Interviewer: What surface does this nanobody cover on its target, the bacterial transcription activator effector binding domain-containing protein from Acidipropionibacterium?

The target sequence, possibly one domain: MTIPRPTGLRRVGAQTVLSLRRRISIDELDDHIESSMRLLECLAPVAAPHFVVYCDGLETGKDGTVEVCQPVDEHAPHHQDLPAAVVRRIEDAHCEAWVTVTRAELAYPEIDDVYDELDAACRRRGWERHGAPREVYWANWDFLRMDDPACDVCFPIVDPDLALP

The starting nanobody: EVQLVESGGGLVQPGGSLRLSCAASGFNFRFFTMSWVRQAPGKGLEWVATISGNGGSTDYVDSVKGRFTISRDNAKKSLYLQMNSLRAEDTAVYYCAATPSAYEVLDLEGGYRGQGTLVTVSS

The predicted pose of the binder on its target:
């Protein structure tokens, strides 16, 4: 018997981010995430955990656009002082359904079951999905074992308090 | 290894005091909002108190206001709950929980939490 993994509904405040977007194959995903985080950390201090936006579908045989985001404070460089590929932007405030997953569960194809489960939970609760899924990498990857909790999988949704009855 | 380890629980008489501690590792502590939640026997989780990453903002459930104080030491990566004027209804397992600072959990299933420390308030 294991303790149920953390999951639920949360609000996310607006965040200034530095980010890198690339169209990649699934085989390139881990390298894209790791190298992007390393580059962004060289440009500015991290203000909150990195997150990854899956801008369109990414699967075996289909490339997808993946944005790696580093939250930063107001002192971070502006576009004229950034490498051409790096974007400074606002990640808008939103509401999201979320679930914490282990490092092992992030692997393809195991992650598909997590996405399916979270989608089913949104349908059961009447939460309307809105926007691209995210993964929030809050753990220290250097010391993670495969069964350690590692990140949150997140589906943005229309804020239930703003939805008409 | 990501860890939240609670300690300081025990048996105490009504009106007594306890100080709970939570040691954190495996993530950048100062960028996380930290909370205490509790679970009384046979009941669901109840949020108790929250403290912002820099310690500048705190909030408490009404039933503990004036009796409990949440605090943190970012250099030691530690979270604390000072519990005074304890009552029988405070009997519960107390968990510390962590959430990234930009995030506000809307139910108590959220965030990473430790294994808990038992507080028993009994005559």
């Amino acid at each position: 018997m294991t303790i149920p993994r953390p999951t639920g509904l949360r609000r996310v405040g607006a965040q200034t981010v530095l980010s890198l977007r690339r169209r990649i194959s699934i085989d390139e995903l881990d390298d894209h995430i790791e190298s992007s985080m390393r580059l962004l950390e060289c440009l500015a201090p991290v203000a909150a955990p990195h997150f990854v936006v899956y801008c369109d579908g990414l699967e075996t045989g289909k490339d997808g656009t993946v944005e790696v985001c580093q939250p930063v404070d107001e002192h971070a460089p502006h576009h004229q002082d950034l490498p051409a590929a790096v974007v400074r932007r606002i990640e808008d405030a939103h509401c999201e359904a979320w679930v914490t997953v282990t490092r092992a569960e992030l692997a393809y194809p195991e992650i598909d079951d997590v996405y399916d489960e979270l989608d089913a939970a949104c349908r059961r609760r009447g939460w309307e999905r809105h926007g691209a899924p995210r993964e929030v990498y809050w753990a220290n990857w250097d010391f993670l074992r495969m069964d350690d909790p590692a990140c949150d999988v997140c589906f943005p949704i229309v804020d239930p308090d703003l939805a008409l009855p | 290894e990501v860890q939240l380890v609670e300690s300081g629980g025990g048996l105490v008489q009504p009106g007594g005091s306890l100080r709970l501690s939570c040691a954190a590792s495996g993530f950048n502590f100062r960028f996380f909002t930290m909370s205490w939640v509790r679970q009384a026997p046979g009941k669901g989780l109840e949020w108790v108190a929250t403290i912002s990453g820099n310690g500048g903002s705190t909030d408490y459930v009404d039933s503990v206001k004036g009796r409990f104080t949440i605090s943190r030491d970012n250099a030691k990566k530690s979270l604390y709950l000072q519990m005074n004027s304890l009552r029988a209804e405070d009997t519960a397992v107390y968990y510390c929980a962590a959430t990234p600072s930009a995030y506000e959990v809307l139910d108590l299933e959220g965030g990473y939490r430790g294994q808990g420390t038992l507080v028993t308030v009994s005559s």

Designer: It covers an exposed strand and nearby loops. With each chain numbered sequentially, the binder's CDR3 loop forms backbone hydrogen bonds with target Leu9, Arg11 and Gly13, while CDR1 rests against target Val46 through Pro49 and Trp138. Every structure and binding outcome here comes from computation, not experiment.

Interviewer: Each variant is compared with its parent, the best design so far. What does p.Tyr112Met do in CDR3?

Designer: Predicted binding is stronger, so this becomes the parent. Tyrosine touches target Trp138 and Pro149, methionine only Trp138. Binder Phe32 loses target Pro49, but binder Asp107 gains packing against target Gly8 and Leu9 and a backbone bond to Leu9. Flexible methionine may let the loop settle.

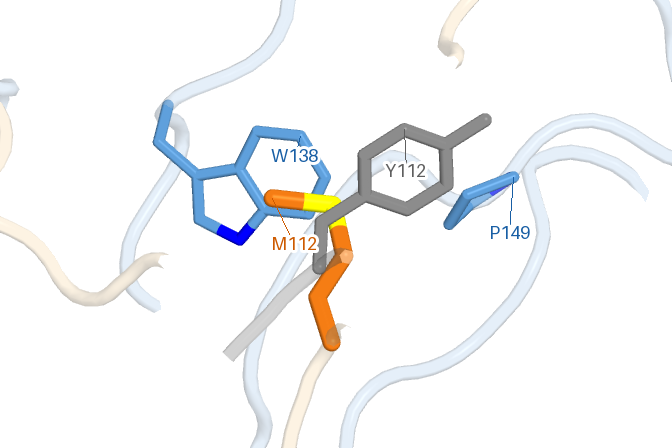
The change p.Tyr112Met, old side chain gray and new orange, beside target Trp138 and Pro149 in blue. Each close-up shows one of several predicted models, with close polar atoms joined by dashes; only those that persist from model to model count as bonds in the text.

Interviewer: What about p.Gly26Gln in CDR1 with p.Glu104Asp and p.Leu106Tyr in CDR3?

Designer: That is a large predicted loss. The parent's residues form backbone bonds with target Asn140, Arg11 and Leu9, respectively. The variant cannot be placed reliably, and no single change can be blamed.

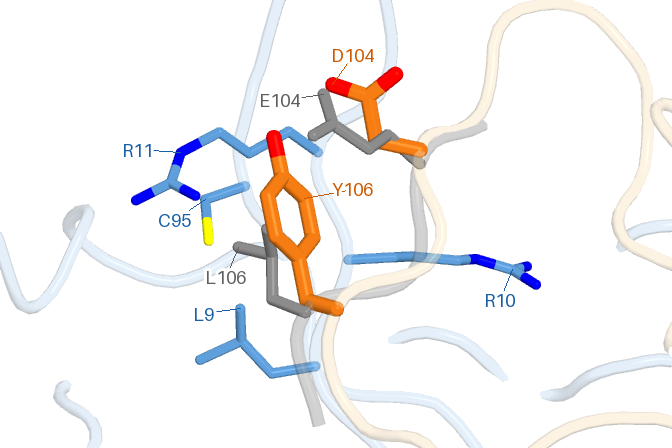
The changes p.Leu106Tyr and p.Glu104Asp near target Leu9, Arg10 and Arg11.

Interviewer: And p.Asp107Trp, in CDR3?

Designer: The modelled interface deteriorates sharply. Besides its strand contacts, aspartate forms a salt bridge with target Arg125. Bulky, neutral tryptophan cannot supply that pairing, and no dependable binding arrangement emerges.

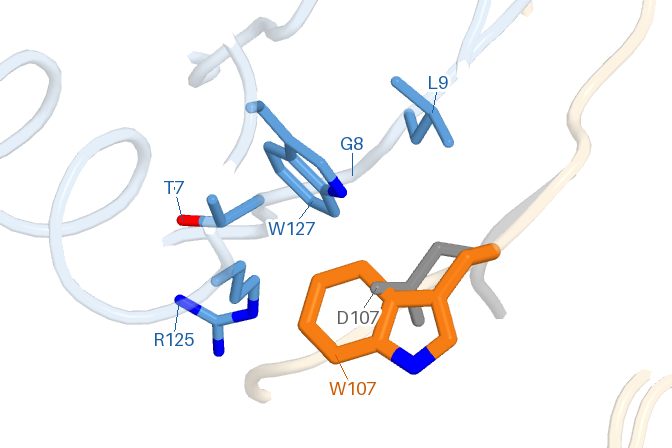
The change p.Asp107Trp near target Gly8, Leu9 and Arg125.

Interviewer: How does p.Asp107Glu fare?

Designer: Predicted binding is weaker. Glutamate keeps target Leu9 and Arg125 but loses Gly8. Binder Leu108 and Glu109 gain contacts, while Met112 leaves target Trp138. The longer acid may shift the loop.

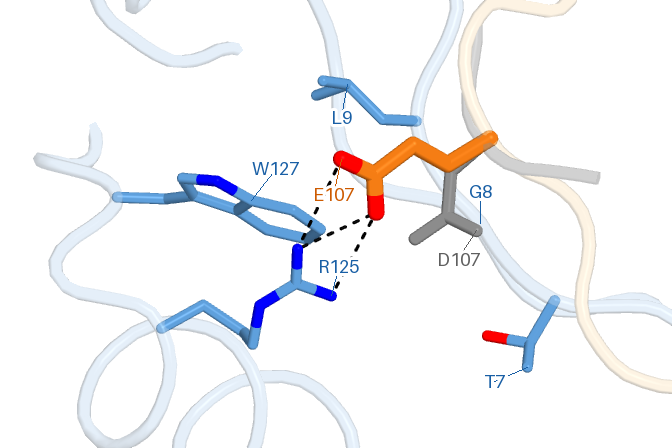
The change p.Asp107Glu beside target Gly8, Leu9 and Arg125.

Interviewer: What comes of p.Gly110Ala, further along CDR3?

Designer: The modelled interface improves, and alanine is carried forward. Both residues only graze target Pro6 through Gly8 and Trp98. Binder Tyr103 gains target Val136 and binder Met112 gains target Ile3, though Asp107 loses packing against target Leu9. Alanine may act indirectly, by restricting the backbone.

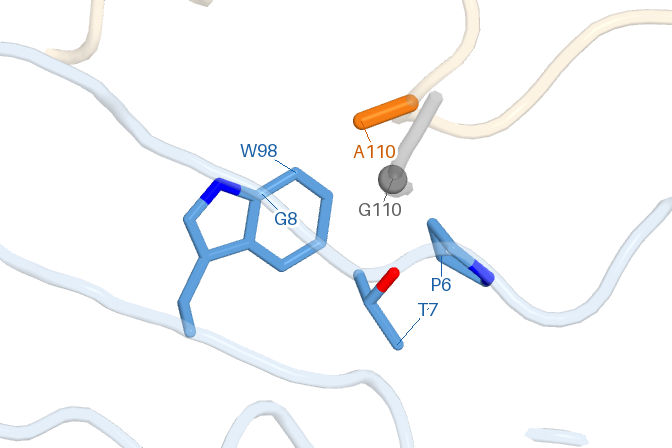
The change p.Gly110Ala near target Pro6, Thr7, Gly8 and Trp98.

Interviewer: And p.Pro100Arg, p.Ala110Val and p.Gly111Leu together in CDR3?

Designer: The predicted effect is strongly negative, with no trustworthy placement. The parent's proline sits against target Pro49 and Trp138, while the other two positions hardly reach the target. All three grow, so crowding is plausible.

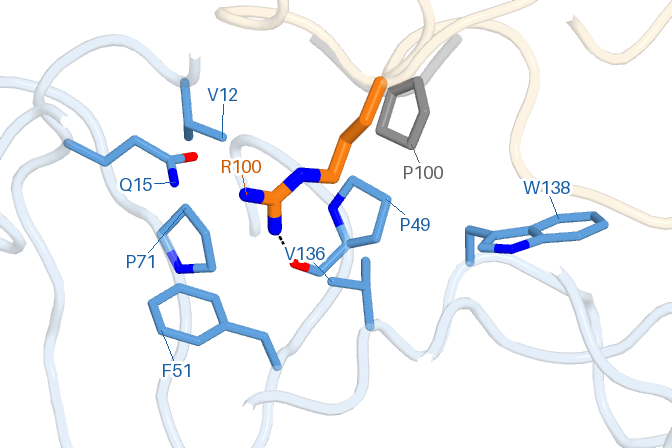
The change p.Pro100Arg near target Pro49, Phe51 and Trp138.

Interviewer: What about p.Ala102Tyr, p.Leu106Phe and p.Asp107Ile, in the same loop?

Designer: Predicted binding is far weaker, and the new contacts are uncertain. In the parent, Ala102 and Leu106 bond to the target backbone, and Asp107 skims target Leu9. Added bulk may disturb that pairing.

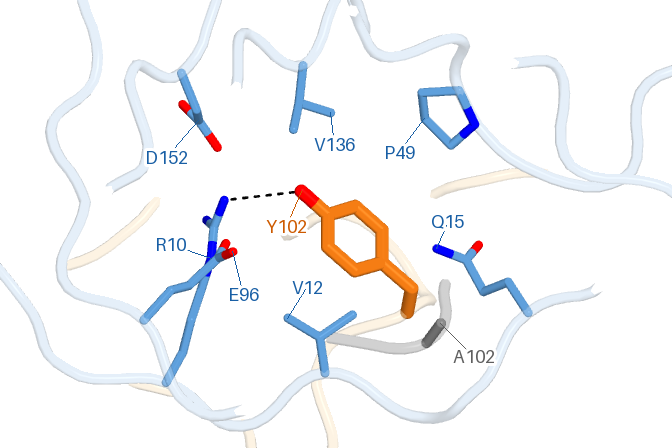
The change p.Ala102Tyr near target Val12 and Gln15.

Interviewer: And CDR1's p.Asn28Thr with p.Pro100Gln and p.Leu106Ile?

Designer: Together they are predicted to diminish binding greatly. Binder Asn28 is peripheral, but Pro100 meets target Pro49 and Trp138, and binder Leu106 lies along target Leu9 through Arg11. The variant has no reliable fit, and the changes cannot be separated.

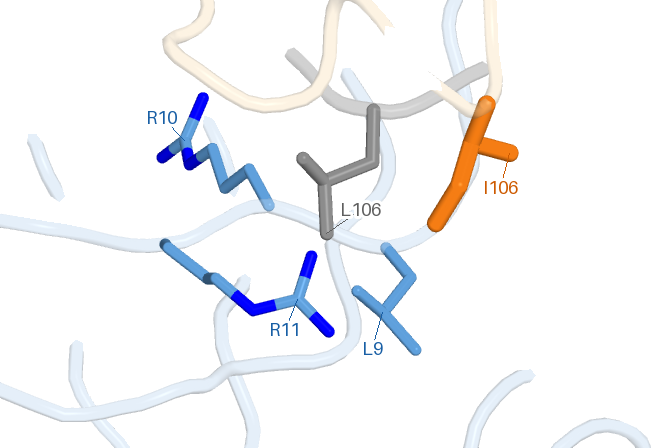
The change p.Leu106Ile beside target Leu9, Arg10 and Arg11.

Interviewer: What does p.Asp107Glu do now that the parent carries Ala110?

Designer: It brings a large predicted loss, with no convincing placement. Aspartate only brushes target Leu9 here, so contacts don't explain it. The same change costs more in this parent, perhaps because the loop is less adaptable.

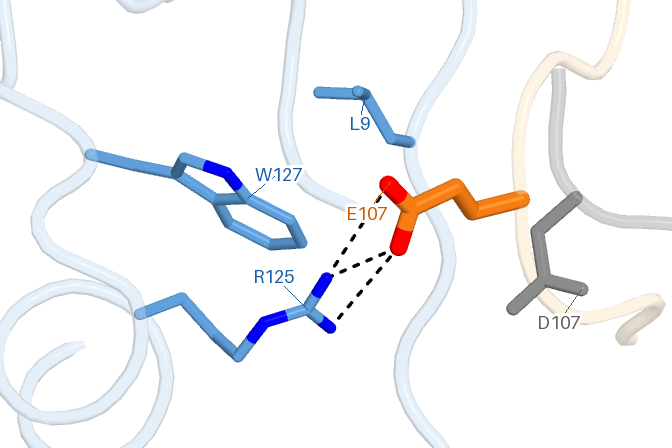
The change p.Asp107Glu near target Leu9, Arg125 and Trp127.

Interviewer: How about p.Val105Leu in CDR3?

Designer: The predicted effect is negative. Valine scarcely meets the target, whereas leucine reaches target Trp98. However, binder Met112 loses target Ile3, so the extra reach may displace the loop.

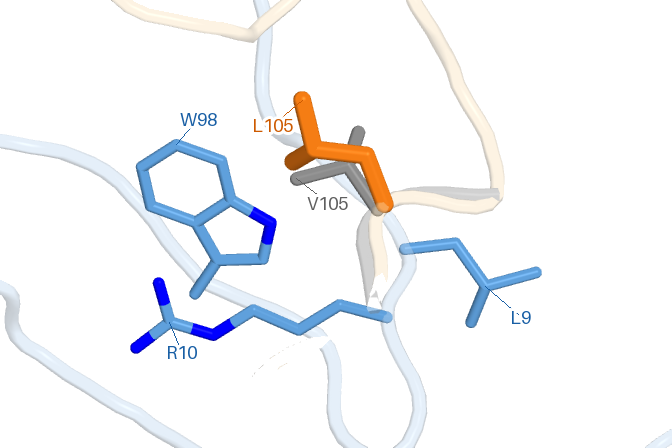
The change p.Val105Leu near target Leu9, Arg10 and Trp98.

Interviewer: And p.Ala102Leu?

Designer: Predicted binding is about the same, so the parent stays. Both residues bond to target Gly13 through the backbone and touch Gln15, suggesting the larger side chain adds little. Binder Met112 loses target Ile3 here too, so that contact seems dispensable.

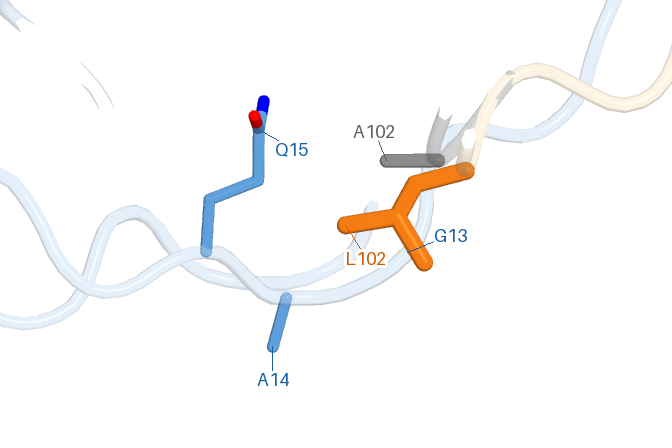
The change p.Ala102Leu beside target Gly13, Ala14 and Gln15.

Interviewer: What happens with p.Asp107Leu?

Designer: The modelled interface deteriorates greatly. Where aspartate makes little contact, leucine bonds to the backbone of target Leu9 and nestles against Leu9 and Trp127. Binder Glu109 also pairs with target Arg125, while Met112 loses target Ile3. These mostly added contacts don't explain the outcome.

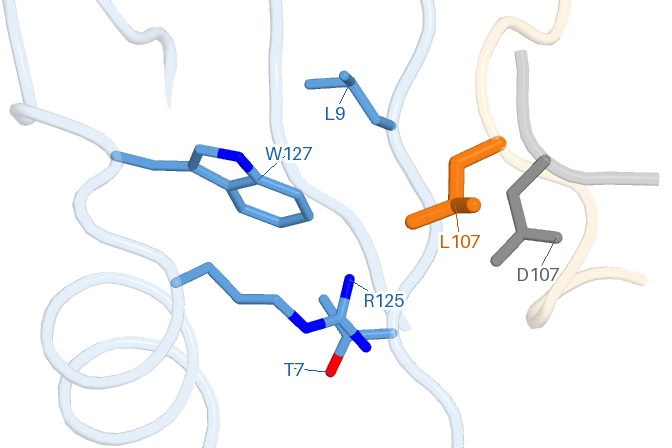
The change p.Asp107Leu near target Leu9, Arg125 and Trp127.

Interviewer: In CDR1, what does p.Phe31Trp do?

Designer: The predicted effect is roughly neutral, and phenylalanine stays. Both rings cover target Val46 through Pro49. Tryptophan adds a hydrogen bond to that valine's backbone, without evident benefit.

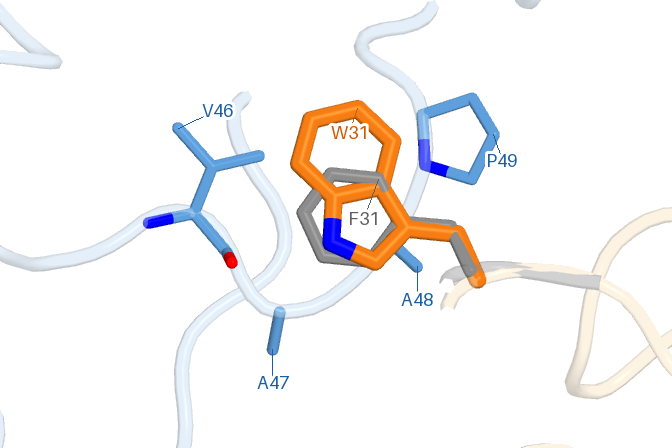
The change p.Phe31Trp against target Val46 through Pro49.

Interviewer: And p.Pro100Trp?

Designer: Predicted binding is much weaker, with no credible arrangement. Proline's compact ring fits against target Pro49 and Trp138. Tryptophan probably needs more room, and it removes proline's backbone restraint.

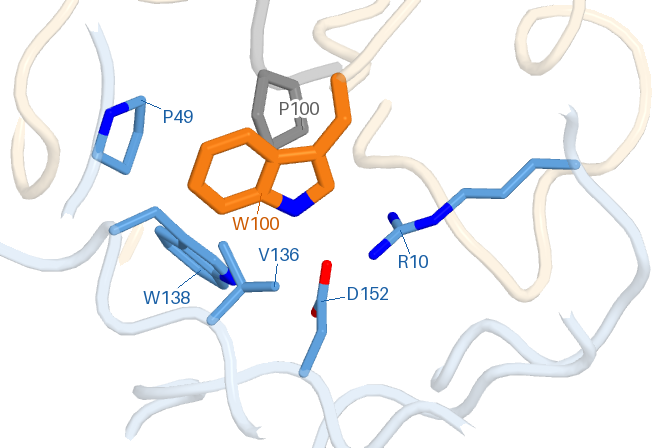
The p.Pro100Trp variant overlaid on the parent's pose, near target Pro49 and Trp138.

Interviewer: What about p.Phe27Thr in CDR1?

Designer: It is predicted to diminish binding. Phenylalanine leans on target Trp138, while threonine merely grazes target Asn140. Losing the contact between aromatic rings is the likely cost.

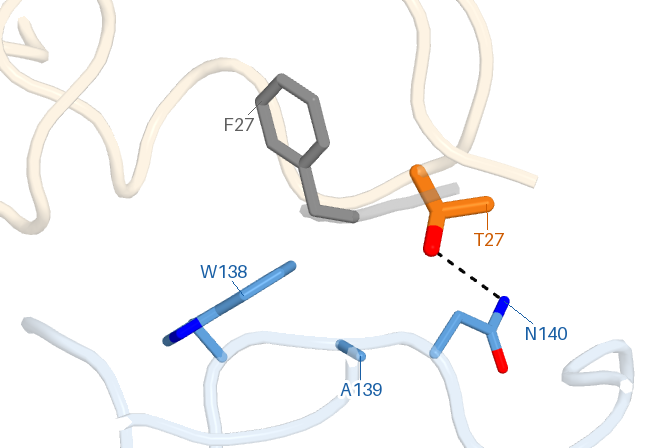
The change p.Phe27Thr near target Trp138 and Asn140.

Interviewer: And p.Phe27Asp?

Designer: The predicted loss is large, and the binder's position becomes uncertain. Aspartate also removes the ring, and a charge beside target Trp138 is probably less welcome than threonine.

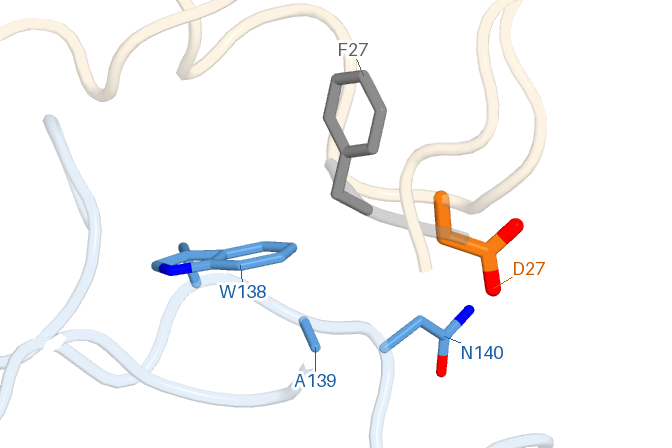
The p.Phe27Asp variant overlaid on the parent's pose, near target Trp138 and Asn140.

Interviewer: How do p.Phe31Leu, p.Ala102Gly and p.Val105Pro fare together?

Designer: They are predicted to boost binding, and all are carried forward. Leucine still covers target Val46 through Pro49. Glycine keeps the bond to target Gly13 but loses Gln15, and proline, like valine, makes little contact. Binder Arg30 gains a hydrogen bond to the backbone of target Val46, while binder Val2 and Met112 lose target Pro149 and Ile3, respectively. Proline may stiffen CDR3, but no single change can take the credit.

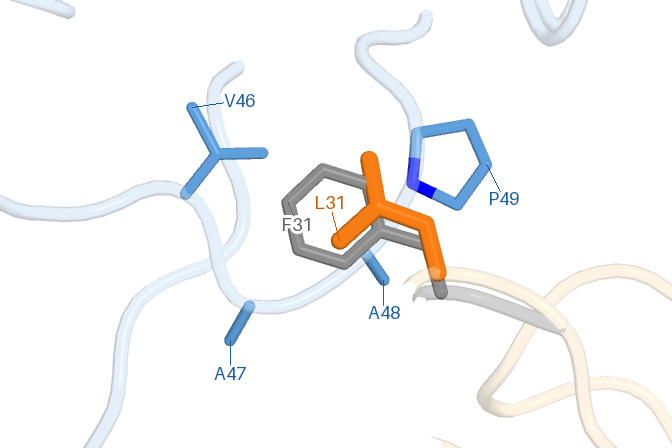
The change p.Phe31Leu against target Val46 through Pro49.

Interviewer: What does p.Glu104Thr do?

Designer: The predicted effect is strongly negative, leaving no reliable placement. Glutamate bonds to target Arg11 through its backbone, which threonine could also do, so that contact alone is no explanation. Side-chain length or charge may matter.

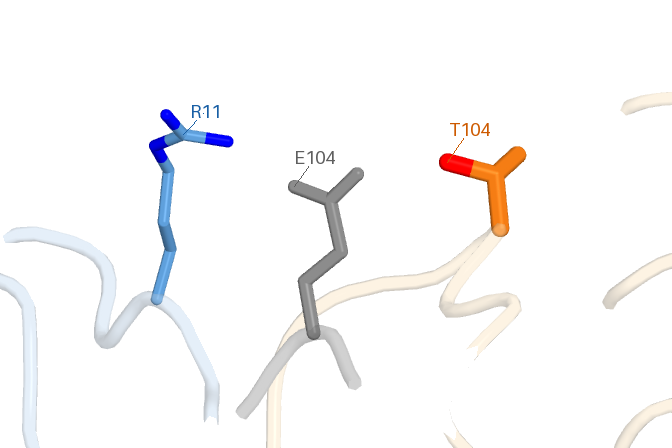
The p.Glu104Thr variant overlaid on the parent's pose, beside target Arg11.

Interviewer: Which design is best overall?

Designer: The one carrying p.Phe31Leu, p.Ala102Gly, p.Val105Pro, p.Gly110Ala and p.Tyr112Met. Its predicted binding is far stronger than the starting nanobody's, and its interface is modelled with confidence.

Its sequence: EVQLVESGGGLVQPGGSLRLSCAASGFNFRLFTMSWVRQAPGKGLEWVATISGNGGSTDYVDSVKGRFTISRDNAKKSLYLQMNSLRAEDTAVYYCAATPSGYEPLDLEAGMRGQGTLVTVSS

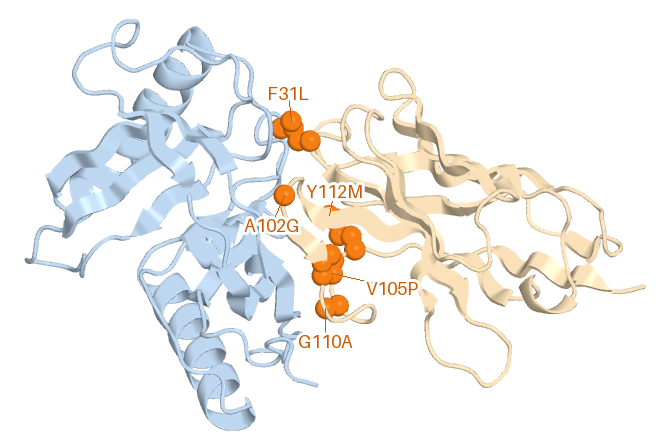
The whole final complex, target pale blue and binder pale orange, with side chains that differ from the start as orange spheres.

Interviewer: So what does this target want from a binder?

Designer: The predictions favor a CDR3 whose backbone at positions 102, 104 and 106 pairs with target Gly13, Arg11 and Leu9. Binder position 102 accepts glycine, alanine or leucine, while Glu104 is best kept. Binder Leu106 and Tyr103 supply packing along the strand, though neither is changed alone.

They also favor nonpolar side chains around target Trp138 and Pro49: binder Val2, aromatic Phe27 and Phe32, compact Pro100 and flexible Met112. Binder position 31 suits leucine or an aromatic ring over target Val46 through Pro49. Binder Ala110, and possibly Pro105, seem to help through loop shape.

The changes to avoid are small polar residues at binder position 27, bulk at 100 and replacements for Asp107, even glutamate. Extra contacts alone do not guarantee stronger predicted binding.